# Editing a nanobody against a Corynebacterium DUF3263 domain-containing protein

Target sequence: MPIHYLDLLAFEEKAPRSLGAKEEAIRELGLTPVRYYQMLNVAIDDPTVIAEYPLLTARLRRRRDTR

Starting nanobody (VHH): QLQLQESGPGLVKPSETLSLTCTVSGGSVGNNYYPWGWIRQPPGKGLEWIGDILNSEYPEYNPSLENRVTISVDTSKNQFSLKLSSVTAADTAVYYCARISYHIRKGRMSEVRGQGTLVTVSS

Co-folded model of the target and the binder:
């Protein structure tokens, strides 16, 4: 089943806090950690994703933009 | 219907740069959330993912090749390209351009790709 942007936000919302555990879970999803964060950066600007995850996408955009 | 077509020289001299272009029709290379990328198959071997580029700005490359690979996008021509520098005979392969998709628990797939073009590295 293809991974869609909403799947990434659903994953991000439930992801383990530990970096190591999160990266392991990302690989089990079928992505490298690098590609996961690249896709997430694109997804959090998508209007359909923002409509479904308004608070999470706003938080993630703040983290991306303040780095 | 989405179609991809490889173009470029079929013969490249050792130490030079292999350069290929993929022309996309029936879809847009820009603003697409699918990565656009390159795969190769050396003679008698399996498919090897070279790399891909997401949203015209986020490349990911095979670690074994990453020092020699550049993938870029030209949205005005609806094309994306491969440059592989410092080639040797080991880089002789059939090269395919592809739209990459990720599948839950299965990973990277190239379900839509071109017909392939043979590139031979020889003196």
């Amino acid at each position: 089943m293809p991974i869609h942007y909403l799947d990434l936000l659903a994953f991000e919302e439930k992801a383990p806090r530990s970096l190591g555990a999160k990266e392991e879970a990302i690989r089990e999803l079928g992505l490298t950690p690098v590609r996961y964060y690249q896709m997430l950066n694109v997804a959090i600007d998508d209007p359909t994703v923002i409509a479904e995850y308004p608070l999470l996408t706003a938080r993630l955009r703040r983290r991306r933009d303040t780095r | 219907q989405l179609q991809l077509q490889e173009s470029g020289p079929g013969l490249v001299k050792p130490s030079e740069t292999l350069s290929l272009t993929c022309t996309v029709s029936g879809g847009s290379v820009g603003n697409n959330y699918y990565p656009w990328g390159w795969i190769r198959q050396p003679p008698g071997k399996g498919l090897e993912w070279i790399g891909d580029i997401l949203n015209s700005e986020y490349p990911e490359y095979n670690p074994s090749l990453e020092n020699r690979v550049t993938i870029s996008v030209d949205t005005s021509k609806n094309q994306f390209s491969l440059k592989l520098s410092s080639v040797t005979a080991a880089d002789t392969a059939v090269y395919y351009c592809a739209r990459i998709s990720y599948h839950i628990r299965k990973g990277r797939m190239s379900e839509v790709r071109g017909q392939g073009t043979l590139v031979t590295v020889s003196s």

None of these binders has been made or assayed; all structures and outcomes are computed. Numbering is sequential along each chain and follows no antibody scheme.

The site combines the target's N-terminal segment with a largely helical surface around its Arg35. That arginine forms salt bridges with binder Asp52 and Glu60 in CDR2, while binder Pro35, Leu54 and Tyr102 rest against it. CDR1 reaches target His4 and Tyr5, and the CDR3 backbone hydrogen-bonds to target Met1, Ile3 and Leu29. Each candidate is built on the current lead, initially the starting nanobody.

## Leucine 54 to isoleucine, tyrosine 102 to tryptophan

The short version for this pair: worse predicted binding. Binder Leu54 lies against target Arg35, Gln38 and Met39, while Tyr102 in CDR3 contacts target Ile3, Leu31 and Arg35. The candidate cannot be placed reliably, so neither edit can be singled out. Both are dropped.

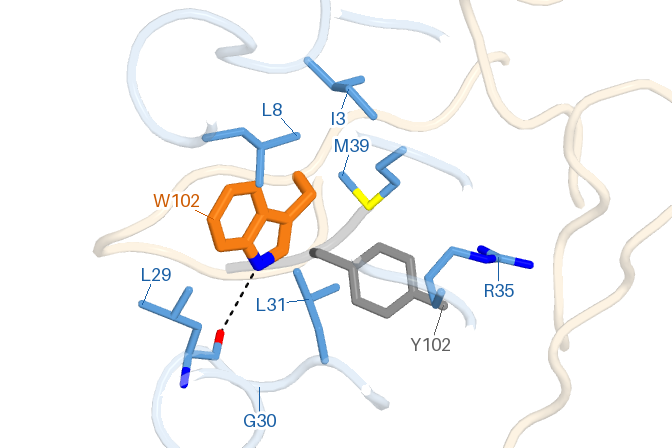
Tyrosine 102 to tryptophan near target Ile3, Leu31 and Arg35, with the old side chain gray, the new one orange and the target blue. The close-ups each come from a single predicted structure, whose polar contacts are dashed; some don't hold up in repeat predictions, and the text doesn't count them.

## Aspartate 52 to glutamate, leucine 54 to valine

Predicted effect on target engagement: greatly reduced relative to the current lead. These CDR2 edits lengthen an acid paired with target Arg35 and shorten the hydrophobic residue nearby. The fit may depend on side-chain length, but no dependable structure emerges to check this. Neither edit stays.

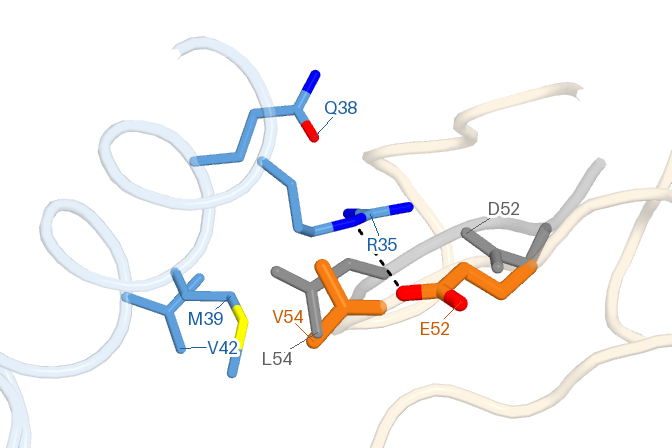
Aspartate 52 to glutamate and leucine 54 to valine, near target Arg35 and Met39.

## Glutamate 60 to aspartate, arginine 108 to glutamine

Following these edits, the binder is expected to bind less tightly. Its Asp60 keeps the salt bridge to target Arg35 but loses the packing there and the hydrogen bond to target Thr32. Binder Tyr102 also loses hydrogen bonds, while position 108 in CDR3 only grazes the target either way. The shorter acid is a plausible but unisolated cause, and both edits are discarded.

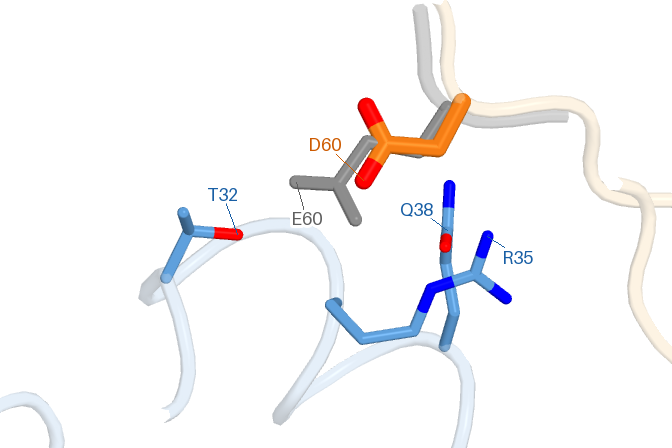
Glutamate 60 to aspartate, near target Thr32 and Arg35.

## Histidine 103 to alanine, isoleucine 104 to tryptophan

If we introduce these CDR3 edits, predicted binding holds about steady. Alanine gives up packing against target Met1 and Pro2. Tryptophan keeps target Ile3 and Leu29 and adds Asp7, but lacks the backbone bond to Met1. Gains may offset losses, and the current lead stands.

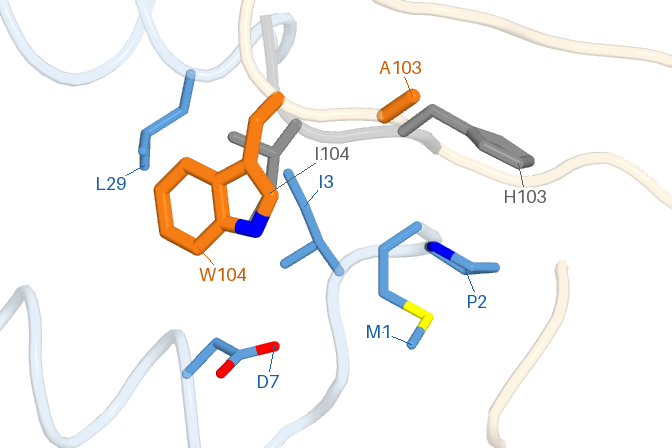
Histidine 103 to alanine and isoleucine 104 to tryptophan, near target Met1, Ile3 and Leu29.

## Proline 59 to glutamine

The short version for this CDR2 edit: little change expected in binding. Proline only brushes the target, whereas glutamine brings a backbone hydrogen bond with target Gln38. That bond yields no evident benefit, and the edit is not kept.

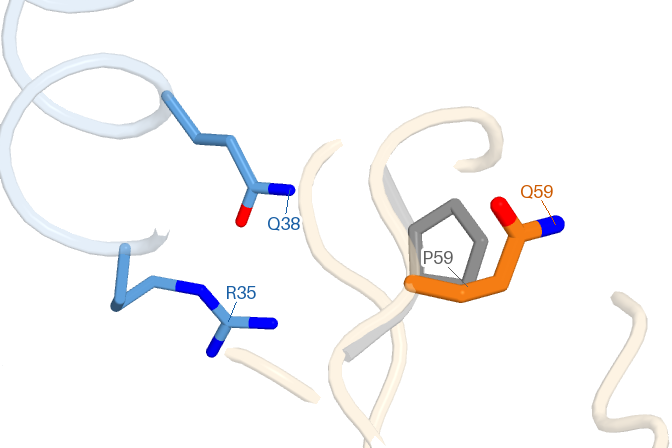
Proline 59 to glutamine, near target Arg35 and Gln38.

## Methionine 109 to arginine

Computed effect on target engagement: comparable to the current lead. Neither side chain makes lasting contact from this CDR3 position, which probably explains why the added charge matters so little. Methionine stays.

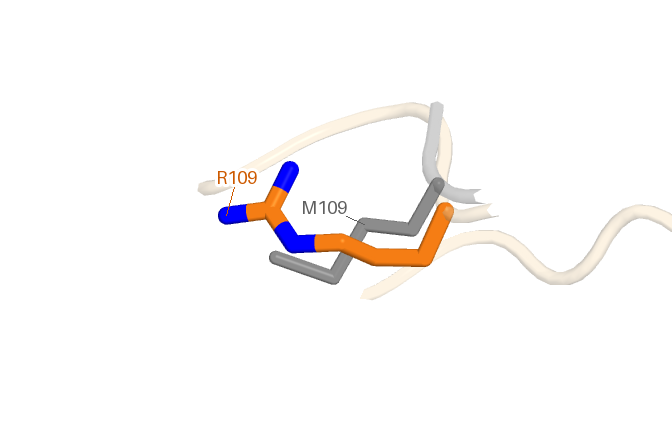
Methionine 109 to arginine, with no target residue close enough to show.

## Proline 35 to isoleucine, leucine 54 to phenylalanine

Following these edits, the binder is predicted to bind more tightly. In CDR1, isoleucine trades proline's contact with target Arg35 for the hydrophobic Ile3 and Met39. Phenylalanine keeps leucine's partners and adds target Ile3 and Val42.

The backbone bond to target Ile3 passes from binder Tyr102 to Tyr33, and binder Tyr34 meets target Pro2. Fuller hydrophobic packing may explain the gain, with credit going to the pair. This candidate becomes the current lead.

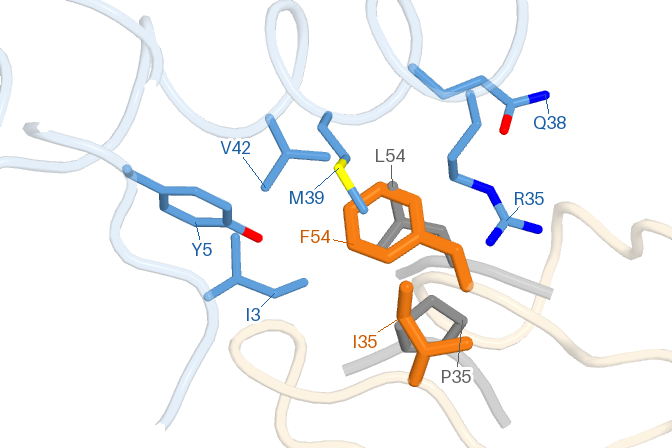
Proline 35 to isoleucine and leucine 54 to phenylalanine, near target Ile3, Met39 and Val42.

## Tyrosine 34 to isoleucine

If we make this CDR1 edit, modelled binding is far looser. Tyrosine rests on target Pro2, and aromatic rings often pair well with proline. A branched side chain may be a poor substitute, though the candidate's placement is too uncertain to tell. Tyrosine stays.

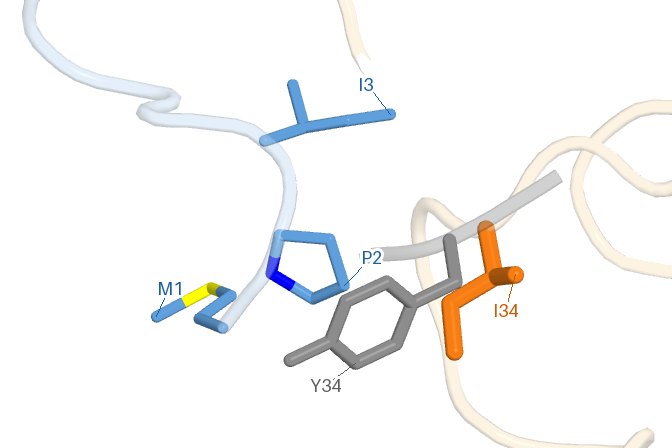
Tyrosine 34 to isoleucine, near target Met1, Pro2 and Ile3.

## Asparagine 32 to tyrosine

The short version for this CDR1 edit: better predicted binding. Tyrosine preserves asparagine's backbone hydrogen bond with target Tyr5, packs against target Tyr5 and Val42, and hydrogen-bonds to target Asp46. A ring with a polar tip seems suited to this hydrophobic patch bordered by an acid. The edit joins the current lead.

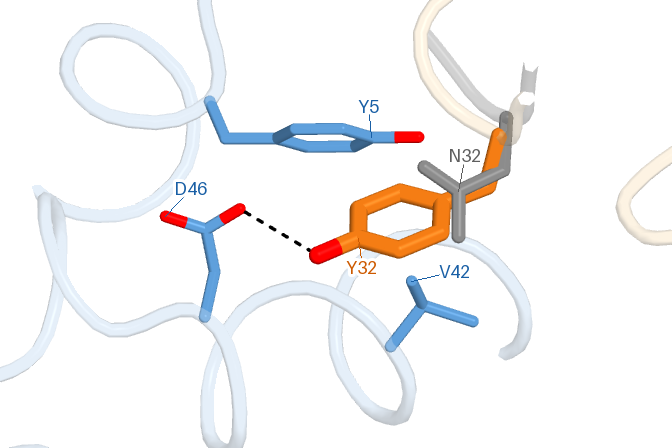
Asparagine 32 to tyrosine, near target Tyr5, Val42 and Asp46.

## Phenylalanine 54 to leucine, arginine 105 to glycine

Predicted effect on target engagement: improved over the current lead. The restored leucine loses target Tyr5 but still covers target Arg35, Gln38, Met39 and Val42. In CDR3, glycine gives up arginine's salt bridge to target Asp7 and recovers the backbone bond to target Leu29 seen at the start. Its flexibility may help the loop settle, although neither edit is tested alone. Both are carried forward.

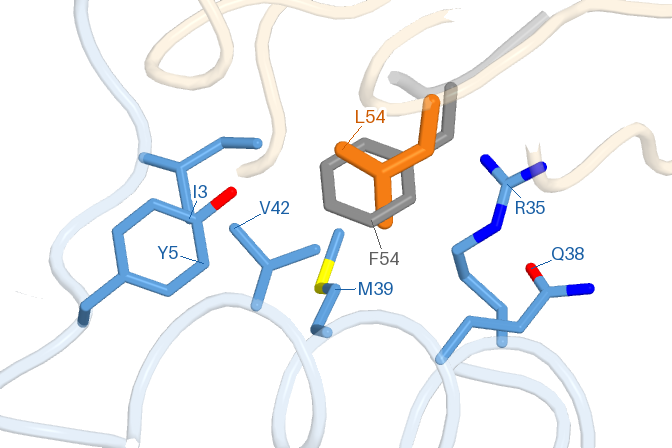
Phenylalanine 54 to leucine, near target Tyr5, Met39 and Val42.

## Tyrosine 32 to asparagine, glutamate 111 to aspartate

Following these edits, the binder is expected to bind far less tightly. Asparagine retains target Val42 and the backbone bond, but loses the packing against target Tyr5 and all contact with Asp46. Position 111 in CDR3 loses only a faint touch on target Met1. Binder Tyr33 and Tyr34 also shed contacts with the target's N-terminal segment. The missing ring probably contributes, and neither edit is kept.

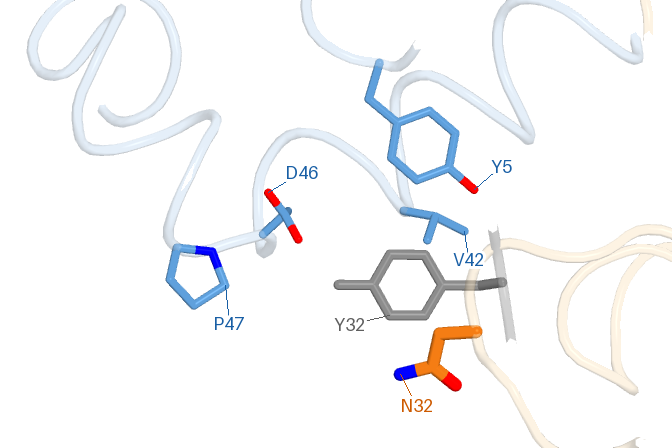
Tyrosine 32 to asparagine, near target Tyr5, Val42 and Asp46.

## Isoleucine 35 to alanine, proline 59 to glutamine

If we introduce this pair, computed binding stays about level. Alanine loses isoleucine's contact with target Ile3, while position 59 makes its backbone bond to target Gln38 with either residue. Binder Tyr102 regains hydrogen bonds to target Ile3 and Arg35 as CDR1 contacts recede. The current lead is unchanged.

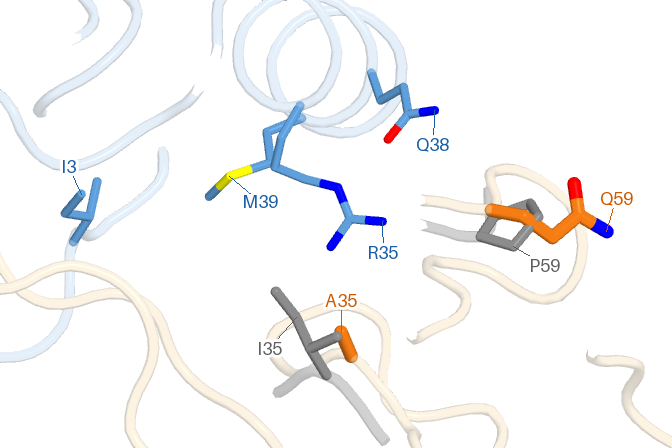
Isoleucine 35 to alanine and proline 59 to glutamine, near target Ile3 and Gln38.

## Proline 59 to glutamine, glutamate 111 to aspartate

The short version for these two: similar predicted binding. The bond to target Gln38 persists, and position 111 has little contact to lose. Binder Tyr33 and Tyr34 again lose N-terminal contacts on the target, so that shift need not be costly. Neither edit is adopted.

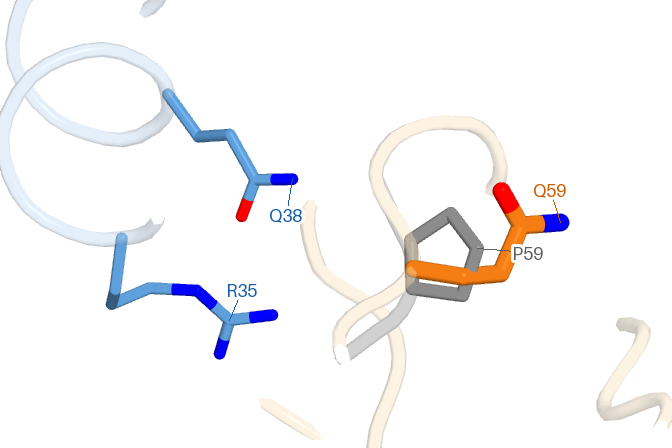
Proline 59 to glutamine, near target Arg35 and Gln38.

## Isoleucine 35 to alanine

Modelled effect on target engagement: sharply reduced relative to the current lead. Alanine no longer reaches target Ile3, suggesting a loss of useful hydrophobic packing. Yet the same edit is tolerated alongside binder Gln59, with similar contact changes, and the contacts do not explain the difference. Isoleucine stays.

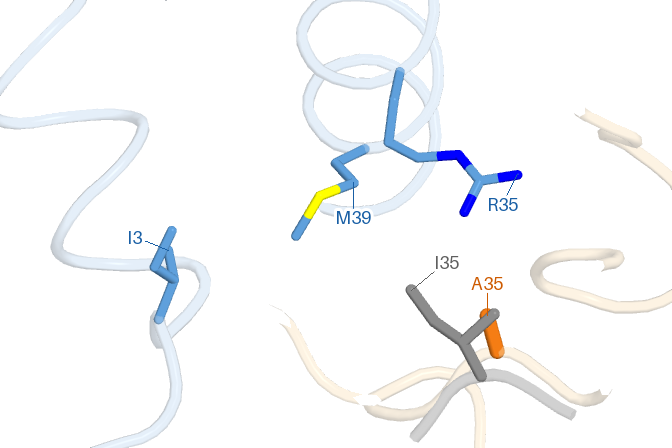
Isoleucine 35 to alanine, near target Ile3, Arg35 and Met39.

## Tyrosine 32 to asparagine

Following this edit alone, the binder is predicted to bind less tightly. Packing against target Tyr5 and contact with target Asp46 disappear again, supporting a role for the ring and its hydroxyl. The drop is smaller than with binder Asp111 present, for no clear structural reason. Tyrosine is retained.

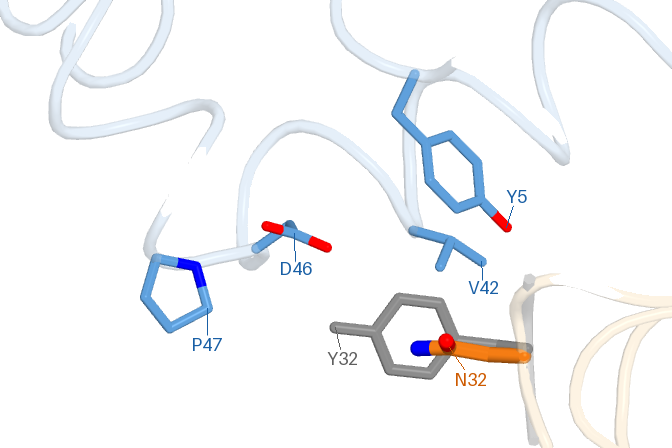
Tyrosine 32 to asparagine, near target Tyr5, Asp46 and Pro47.

## Glutamate 60 to asparagine, histidine 103 to serine

If we make both edits, expected binding is about the same. Asparagine loses the salt bridge and the bond to target Thr32, but stays against target Arg35 and hydrogen-bonds to target Gln38, perhaps compensating. Serine merely skims target Met1, where histidine packs. The current lead stands.

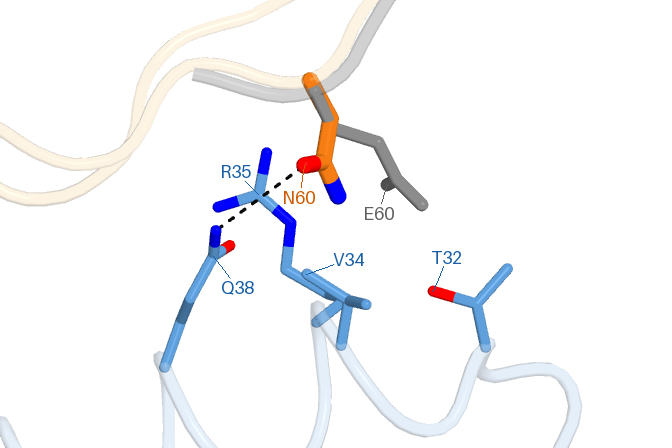
Glutamate 60 to asparagine, near target Thr32, Arg35 and Gln38.

## The final design

The best design combines asparagine 32 to tyrosine, proline 35 to isoleucine and arginine 105 to glycine. Its predicted binding is far better than the starting nanobody's, and its interface is modelled with confidence.

Final sequence: QLQLQESGPGLVKPSETLSLTCTVSGGSVGNYYYIWGWIRQPPGKGLEWIGDILNSEYPEYNPSLENRVTISVDTSKNQFSLKLSSVTAADTAVYYCARISYHIGKGRMSEVRGQGTLVTVSS

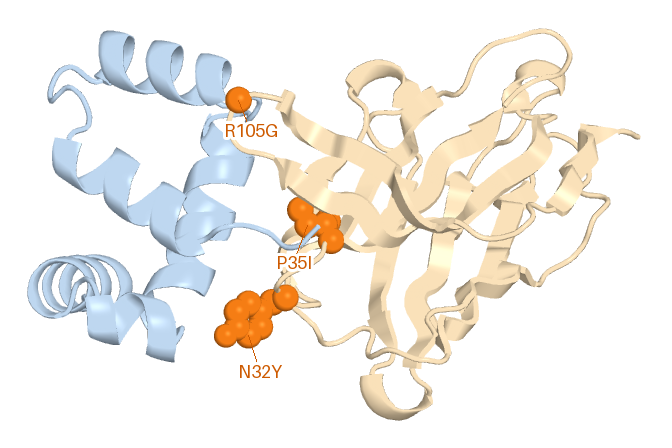
The final complex, with the target pale blue, the binder pale orange and side chains that differ from the start as orange spheres.

## What this target wants from a binder

The predictions favor aromatic and hydrophobic side chains in CDR1: Tyr32 against target Tyr5, Val42 and Asp46, Tyr34 against target Met1 and Pro2, and Ile35 against target Ile3. Around target Arg35, they favor keeping binder Asp52, Leu54 and Tyr102, an acid with packing partners, though these are only edited in pairs. Binder position 60 accepts glutamate or, alongside Ser103, asparagine, so its charge appears dispensable. In CDR3, they favor Gly105 bonded to the backbone of target Leu29, as tested together with binder Leu54.

The predictions argue against removing the rings at binder positions 32 and 34, shrinking Ile35 on its own, or using the combinations that put isoleucine or valine at 54 or aspartate at 60. The edits tried at binder positions 59, 103, 104 and 109 offer no predicted gain over the current lead.